Scientist: The target is tRNA pseudouridine synthase B from Bacteroidota: MDFIAGEILYFNKPLTWTSFDLVNKFRYKLSRKLKVKKIKVGHAGTLDPLATGVMIVCTGRATKRIDEFQYQTKEYIATLKLGETTPSFDLEKEIDAVYPTEHITRELVEEVLKTFVGTIQQIPPVFSACKVEGKRAYELARKGEEVELKSKTLVIDELELLECDLPVIKIRVVCSKGTYIRALARDIGKALGSGAHLIGLERTRIGEVTLDMCMSPEEIDDFLEQNVVKIEEEK

The starting minibinder is: QLSKEEKKKILRNFLEGILAHQSPFAQQAERIAEFLLKKMGFSDEEIKKILEAMKKYPSDEEIPELLAAVERALKQ

Modelled complex:
């Protein structure tokens, strides 16, 4: 392997880590192993701290290819809690409202999910990296400023009900770049005549890259020992 | 059985949600709404009133007017 010329690596991001935490940990360990002061390391698609799963990481000159991976189709397994919302539509924030669930049946869930397959409109979540007048939405929201986000056209290729233990559902989503699963959970909950937020999220695939191809952070040291050639000649 | 207050909450979120993500499909949203409202336990009479309001306010820019009209129609 030649990490300066560029490598493409697959990680399984653990819960509670930012995408940046994962990249920084790997960059630090790689730079020490290579005995270099700096090396480029970047990732090809952010995962929220409360999400897990596939992250594509590029080293060296391969970081110029990050955009290629960002445009690939993604697959997620999402667990939704129906009947309540949080401001972020995940567990990063506290519950802010409660809604009826007594009308919700498995059949209603299945039929509502069908309305999201294909081309849909989605307003990005307020705690997101999308830009409003040249500033990122999460920067405005953290300052307490009012943010008005425009809807975006997205494609949901597949949406499958995996488990239905009401008021909790688990779904499989295959979708385009720029789909926010937190916003999808919000919109599904609303279309059910209720509310929802994520209680679990796992990215299981980016293009052809699946979880079984990924290493965990605990495997980094052994990976580097096996794949970084030691310089034993004159120094 | 759903109470009047529960029906108001359900209907507000349902109409906002289905019309928002189906915005380019406003006519299809009406057919979908009929089907889904039946599954939510609304009566045929209630659904008729809701669909009449949706025809009167077909634009996603008219959602506040639609919700007000539906609330008035179901109050009777």
């Amino acid at each position: 392997m030649d990490f300066i010329a560029g490598e493409i690596l697959y990680f399984n991001k653990p819960l509670t880590w930012t995408s940046f935490d994962l990249v920084n940990k790997f960059r630090y360990k790689l730079s020490r192993k290579l005995k270099v002061k700096k090396i480029k390391v970047g990732h090809a698609g952010t995962l929220d701290p409360l999400a897990t799963g596939v992250m594509i990481v590029c080293t060296g000159r391969a970081t110029k290819r990050i955009d290629e991976f960002q445009y690939q189709t993604k697959e997620y397994i999402a667990t939704l809690k129906l009947g309540e919302t949080t401001p972020s539509f995940d567990l990063e924030k506290e519950i802010d409202a409660v809604y009826p669930t007594e009308h919700i049946t498995r059949e209603l869930v299945e039929e509502v999910l069908k309305t999201f397959v294909g081309t849909i409109q989605q307003i990005p979540p307020v705690f997101s990296a999308c830009k409003v007048e040249g500033k990122r939405a999460y920067e405005l929201a953290r300052k307490g400023e009012e943010v008005e986000l425009k809807s975006k056209t997205l494609v949901i290729d597949e949406l499958e009900l995996l488990e239905c233990d009401l008021p909790v559902i688990k779904i499989r989503v295959v979708c385009s770049k720029g789909t926010y699963i937190r916003a999808l959970a919000r919109d599904i909950g609303k279309a059910l005549g209720s509310g929802a937020h994520l209680i679990g999220l796992e990215r299981t695939r980016i293009g052809e890259v699946t979880l079984d191809m990924c290493m965990s952070p605990e495997e980094i040291d052994d990976f580097l020992e096996q794949n970084v050639v030691k310089i034993e000649e004159e120094k | 059985q759903l109470s009047k207050e529960e029906k108001k909450k359900i209907l507000r979120n349902f109409l906002e949600g289905i019309l928002a993500h189906q915005s380019p499909f406003a006519q299809q949203a009406e057919r979908i709404a009929e089907f889904l409202l039946k599954k939510m336990g609304f009566s045929d009479e209630e659904i008729k009133k809701i669909l009449e309001a949706m025809k009167k306010y077909p634009s996603d820019e008219e959602i506040p007017e639609l919700l007000a009209a539906v609330e008035r129609a179901l109050k009777q």

Colleague: All structures and binding changes here are computed predictions, not measurements.

Scientist: What do Phe14Leu and Met40Arg do in the binder?

Colleague: Phe14 shares a backbone hydrogen bond with target Lys190, and Met40 rests against target His103, Leu108 and Leu192. Predicted affinity falls. The binder docks differently, with Arg40 forming a salt bridge to target Glu94. A charge may suit the original, largely nonpolar patch poorly.

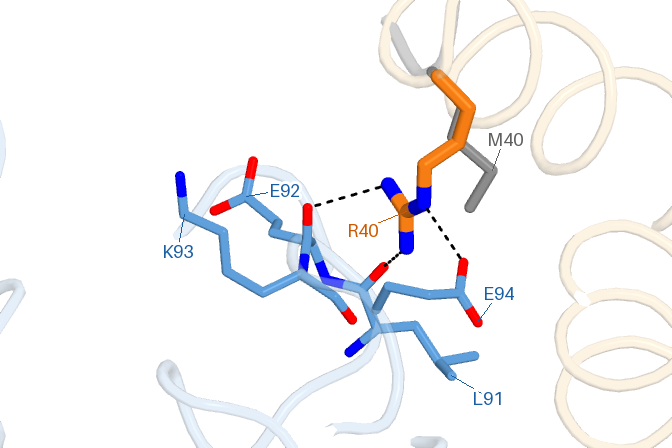
Met40Arg near target Leu91 to Glu94, with the old binder overlaid on the new pose (old side chain gray, new orange, target blue). Here and below, any dashes link polar atoms that lie close in one sampled model; the text goes by what most predictions agree on, which may be fewer bonds.

Scientist: Back on the starting template, what about Lys9Leu with Asn13Thr, in the first helix?

Colleague: Lys9 touches target Pro100, while Asn13 meets target Tyr99, Lys190 and Gly193 and hydrogen-bonds to the Ser194 backbone. The pair is expected to hurt. Leu9 keeps its neighbor, but Thr13 loses Tyr99 and the hydrogen bond, perhaps through shorter reach.

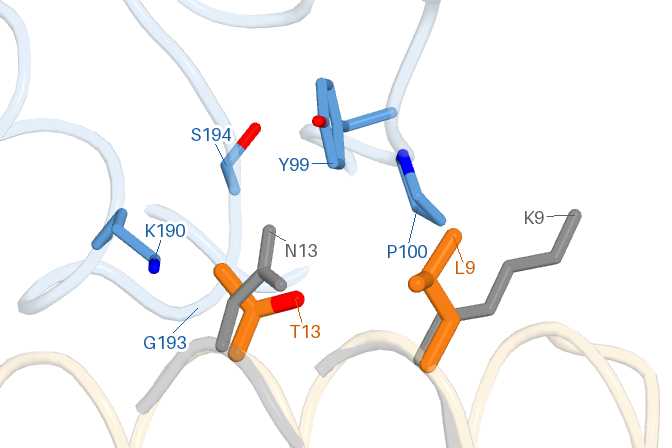
Asn13Thr and Lys9Leu with target Tyr99, Pro100 and Ser194.

Scientist: And Lys9Arg with Phe25Asp?

Colleague: Lys9 lies against target Pro100; Phe25, in a loop, has no consistent partner. Predicted binding is greatly reduced. No reliable placement emerges, so contacts cannot explain why.

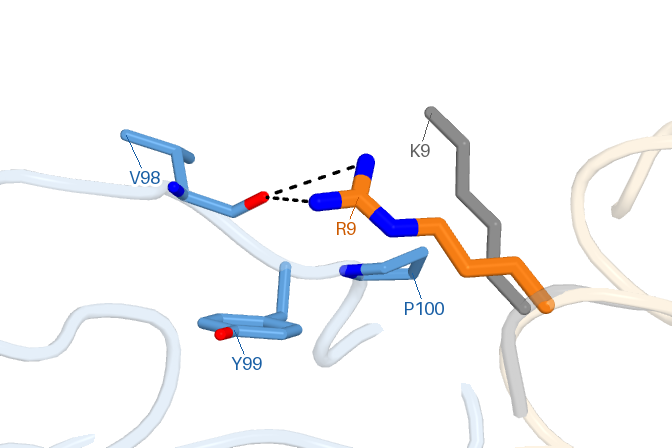
Lys9Arg with target Val98, Tyr99 and Pro100.

Scientist: How do Ile32Tyr and Met40Thr fare in the second helix?

Colleague: Ile32 touches target Thr115, and Met40 the patch around target His103. There is a large predicted loss, and the docking becomes uncertain. Tyrosine may be too bulky, or threonine too short and polar.

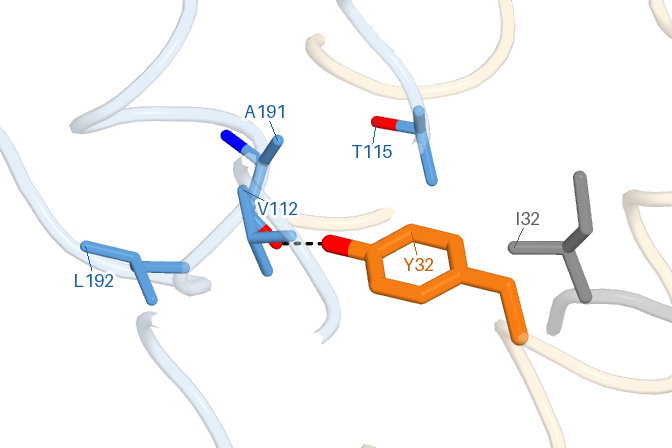
Ile32Tyr with target Val112, Thr115, Ala191 and Leu192.

Scientist: What about Asn13Phe alone?

Colleague: Asn13 hydrogen-bonds to the target's Ser194 backbone. This replacement is predicted to diminish binding sharply, leaving no dependable model of the complex. A rigid ring that cannot make that bond probably fits this target loop poorly.

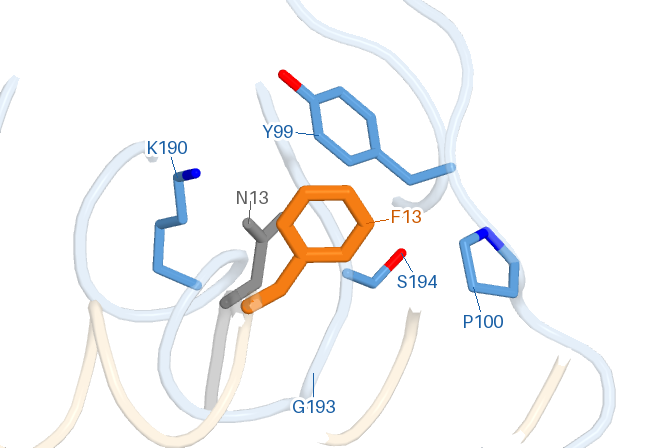
Asn13Phe with target Tyr99, Lys190, Gly193 and Ser194.

Scientist: Suppose the design has His21Ile and Ile32Ala.

Colleague: His21 hydrogen-bonds to target Thr115, touches Phe116 and pairs its backbone with Gln121; Ile32 also meets Thr115. Predicted affinity rises, and this becomes the template. Ile21 keeps the Phe116 and Gln121 interactions and adds target Asp187, while Ala32 sits against target Glu111 and Val112. Binder Arg31 gains a salt bridge to Glu111. Alanine may let the helices settle together, though neither replacement can be credited alone.

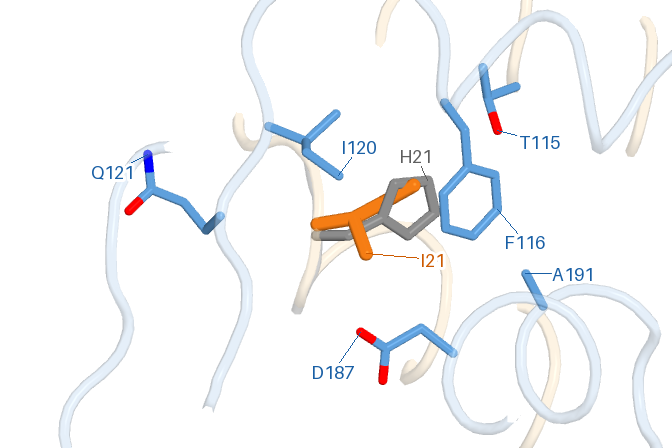
His21Ile with target Thr115, Phe116, Gln121 and Asp187.

Scientist: What follows from Phe14Met and Lys39Glu?

Colleague: Phe14 grazes target Val112, Lys190, Ala191 and Gly193, and Lys39 lies along target His103 and Thr105. Predicted affinity falls steeply. Met14 no longer reaches Val112, and Glu39 only brushes lysine's partners. Lysine's long hydrocarbon stem may matter, or the ring may support the binder's own core.

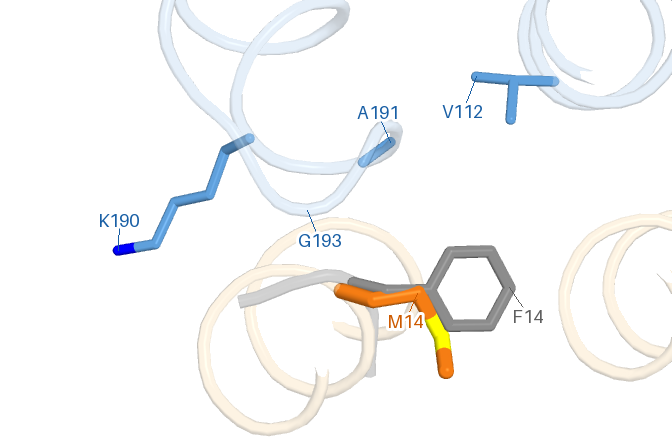
Phe14Met with target Val112, Lys190, Ala191 and Gly193.

Scientist: And Leu36Thr with Lys39Asn?

Colleague: Leu36 covers target His103 and Leu108, beside Lys39 on His103 and Thr105. These are expected to hurt badly. Asn39 hydrogen-bonds to the His103 backbone but loses Thr105, Thr36 keeps only Leu108, and the backbone bond to target Gln121 disappears. Shorter polar side chains probably cover this surface less well.

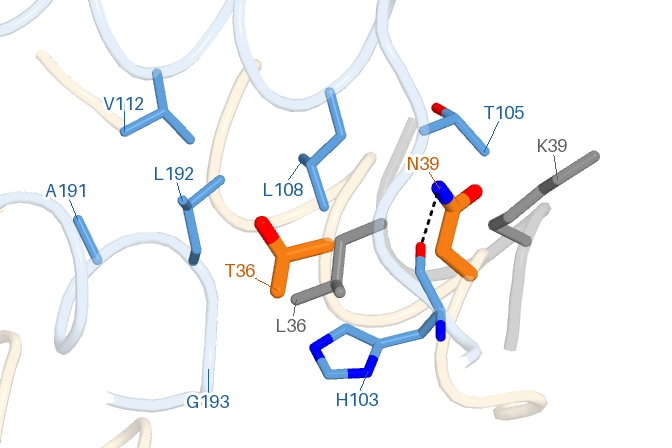
Leu36Thr and Lys39Asn with target His103, Thr105 and Leu108.

Scientist: How about Ile10Thr and Ile21Phe?

Colleague: Ile10 sits among target Pro100, His103 and Gly193; Ile21 meets target Phe116, Gln121 and Asp187. The predicted loss is large. Thr10 bonds to the Gly193 backbone but leaves Pro100, Phe21 trades Asp187 for Thr115, and binder Arg31 loses its salt bridge. Reduced nonpolar contact at 10 or excess bulk at 21 could be responsible.

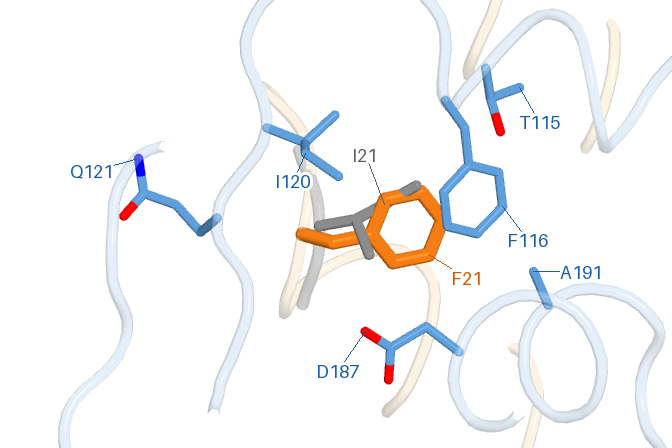
Ile21Phe with target Thr115, Phe116, Gln121 and Asp187.

Scientist: What if Phe14Leu accompanies Arg31Val?

Colleague: Phe14 skims the target around Ala191, and Arg31 pairs with target Glu111. Predicted binding is strongly reduced, with no trustworthy docking. Removing the salt bridge may contribute, as may losing the ring, although Phe14 has only changed alongside other residues.

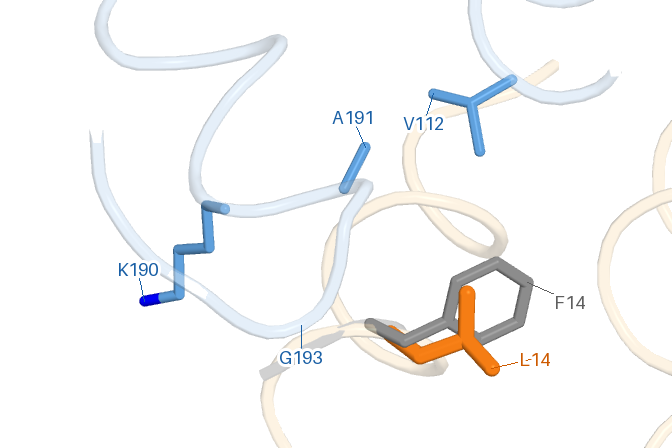
Phe14Leu overlaid on the earlier pose, with target Val112, Lys190 and Ala191.

Scientist: And Phe35Val by itself?

Colleague: Phe35 lies against target Glu107 and Glu111. The replacement is predicted to boost binding and joins the template. Val35 touches Glu107 and Leu108, suggesting that a compact nonpolar group nests better against this target helix.

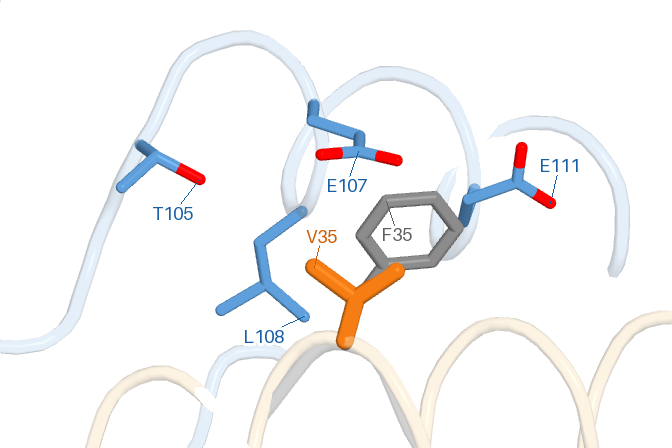
Phe35Val with target Glu107, Leu108 and Glu111.

Scientist: What do Asn13Arg and Met40Leu do?

Colleague: In this template, Asn13 contacts target Gly193, and Met40 scarcely reaches target His103. Predicted binding is improved, so both are kept. Arg13 spans target Tyr99, Lys190, Gly193 and Ser194, hydrogen-bonding to the Ser194 backbone, while Leu40 rests on His103. Arginine's flexible reach and leucine's fit may together outweigh the lost salt bridge between binder Glu16 and Lys190.

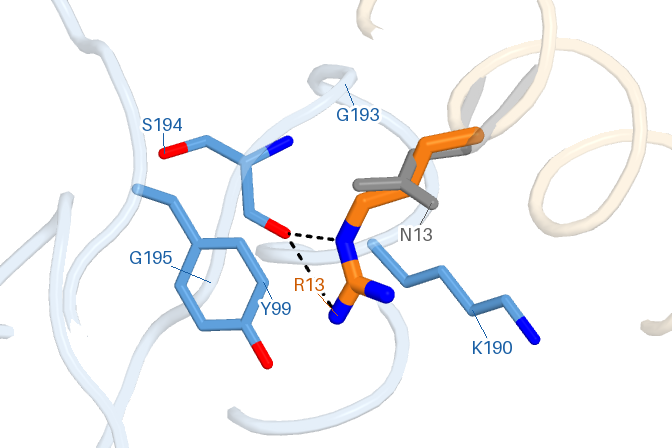
Asn13Arg with target Tyr99, Lys190, Gly193 and Ser194.

Scientist: How does a design with Ile18Leu and Ile21Asp compare?

Colleague: Ile18 touches target Thr115 and Ala191, and Ile21 holds target Phe116 and Gln121. Predicted affinity falls sharply. The binder shifts, Leu18 has no stable partner, and Asp21 forms a salt bridge with target Lys190. That charge pair apparently cannot make up for the isoleucines' contacts.

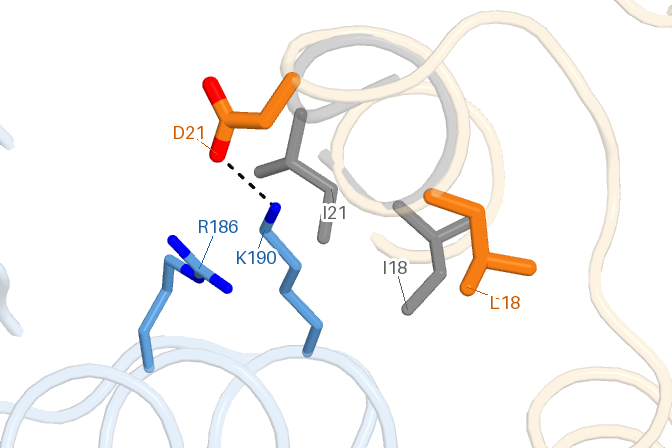
Ile21Asp and Ile18Leu near target Arg186 and Lys190, with the old binder overlaid on the new pose.

Scientist: What about Leu2Asn, near the binder's amino terminus?

Colleague: Leu2 leans on target Glu102. The replacement is expected to hurt. Asn2 only grazes target Glu102 and His103, so leucine's nonpolar bulk may be useful even at this edge.

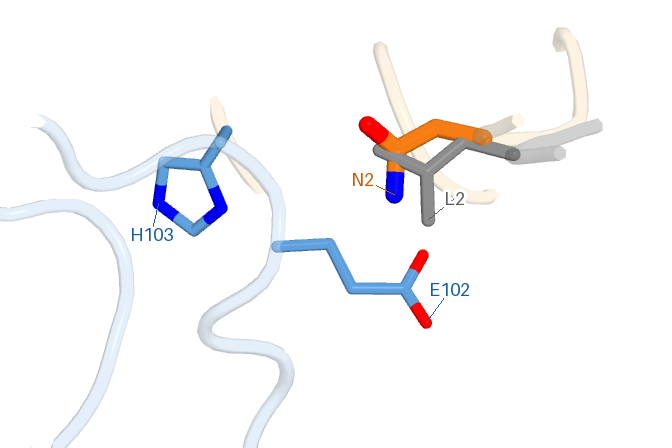
Leu2Asn with target Glu102 and His103.

Scientist: And Gln22Gly, in the loop after the first helix?

Colleague: Gln22 makes only faint contact with target Thr119. Predicted binding is reduced. Gly22 has no lasting contact, and binder Leu40 loses target His103. Local contacts explain little, though glycine may loosen the loop.

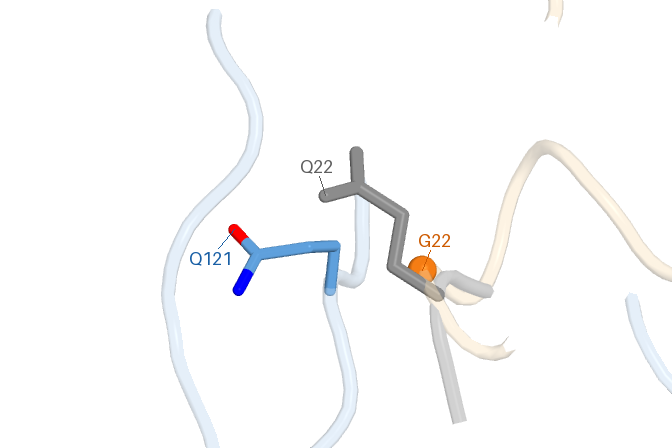
Gln22Gly with target Gln121.

Scientist: What happens with Ala20Glu and Arg31His?

Colleague: Ala20 lightly touches target Gln121, and Arg31 now just brushes target Glu111. The result is a predicted loss. Glu20 gains a salt bridge to target Lys190 and His31 still brushes Glu111, so the contacts leave this unexplained.

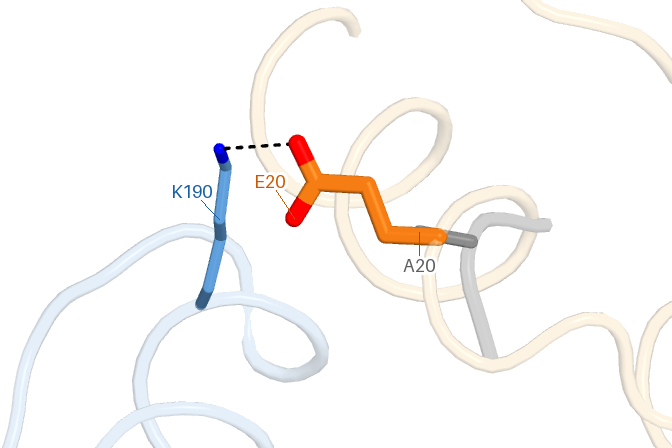
Ala20Glu with target Lys190.

Scientist: Which design comes out best overall?

Colleague: The template carrying Asn13Arg, His21Ile, Ile32Ala, Phe35Val and Met40Leu has a confidently modelled interface, and its predicted binding is greatly improved over the start: QLSKEEKKKILRRFLEGILAIQSPFAQQAERAAEVLLKKLGFSDEEIKKILEAMKKYPSDEEIPELLAAVERALKQ

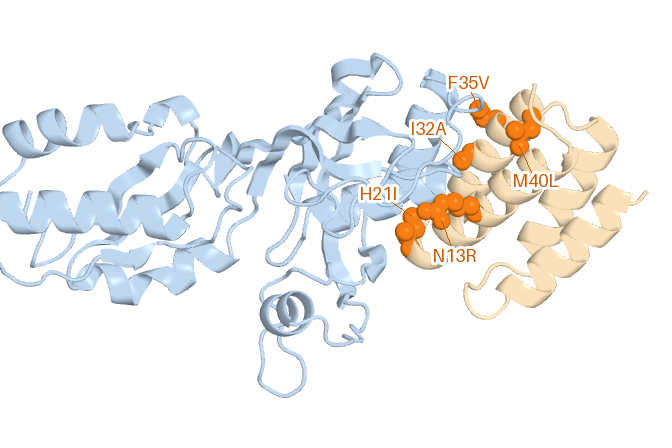
The final complex, with the target pale blue, the binder pale orange and side chains that differ from the start as orange spheres.

Scientist: So what does this target want from a binder?

Colleague: Along the binder's first helix, the predictions favor branched nonpolar side chains: Ile10 on target Pro100 and His103, Ile18 on target Thr115 and Ala191, and Ile21 on target Phe116, with a backbone bond to Gln121. Position 13 suits a long, flexible hydrogen-bond donor that reaches target Ser194.

On the second helix, they favor small side chains, Ala32 and Val35, against the target helix from Glu107 to Val112, with binder Gln28 hydrogen-bonding to Glu111. The longer Leu36, Lys39 and Leu40 surround target His103.

They argue against aromatic rings at binder positions 13, 21, 32 and 35, short polar residues at 2, 10, 21, 36, 39 and 40, glycine at 22, and replacing Phe14, though much of this rests on paired replacements. Close nonpolar fit and bonds to the target's backbone appear to count for more than added salt bridges.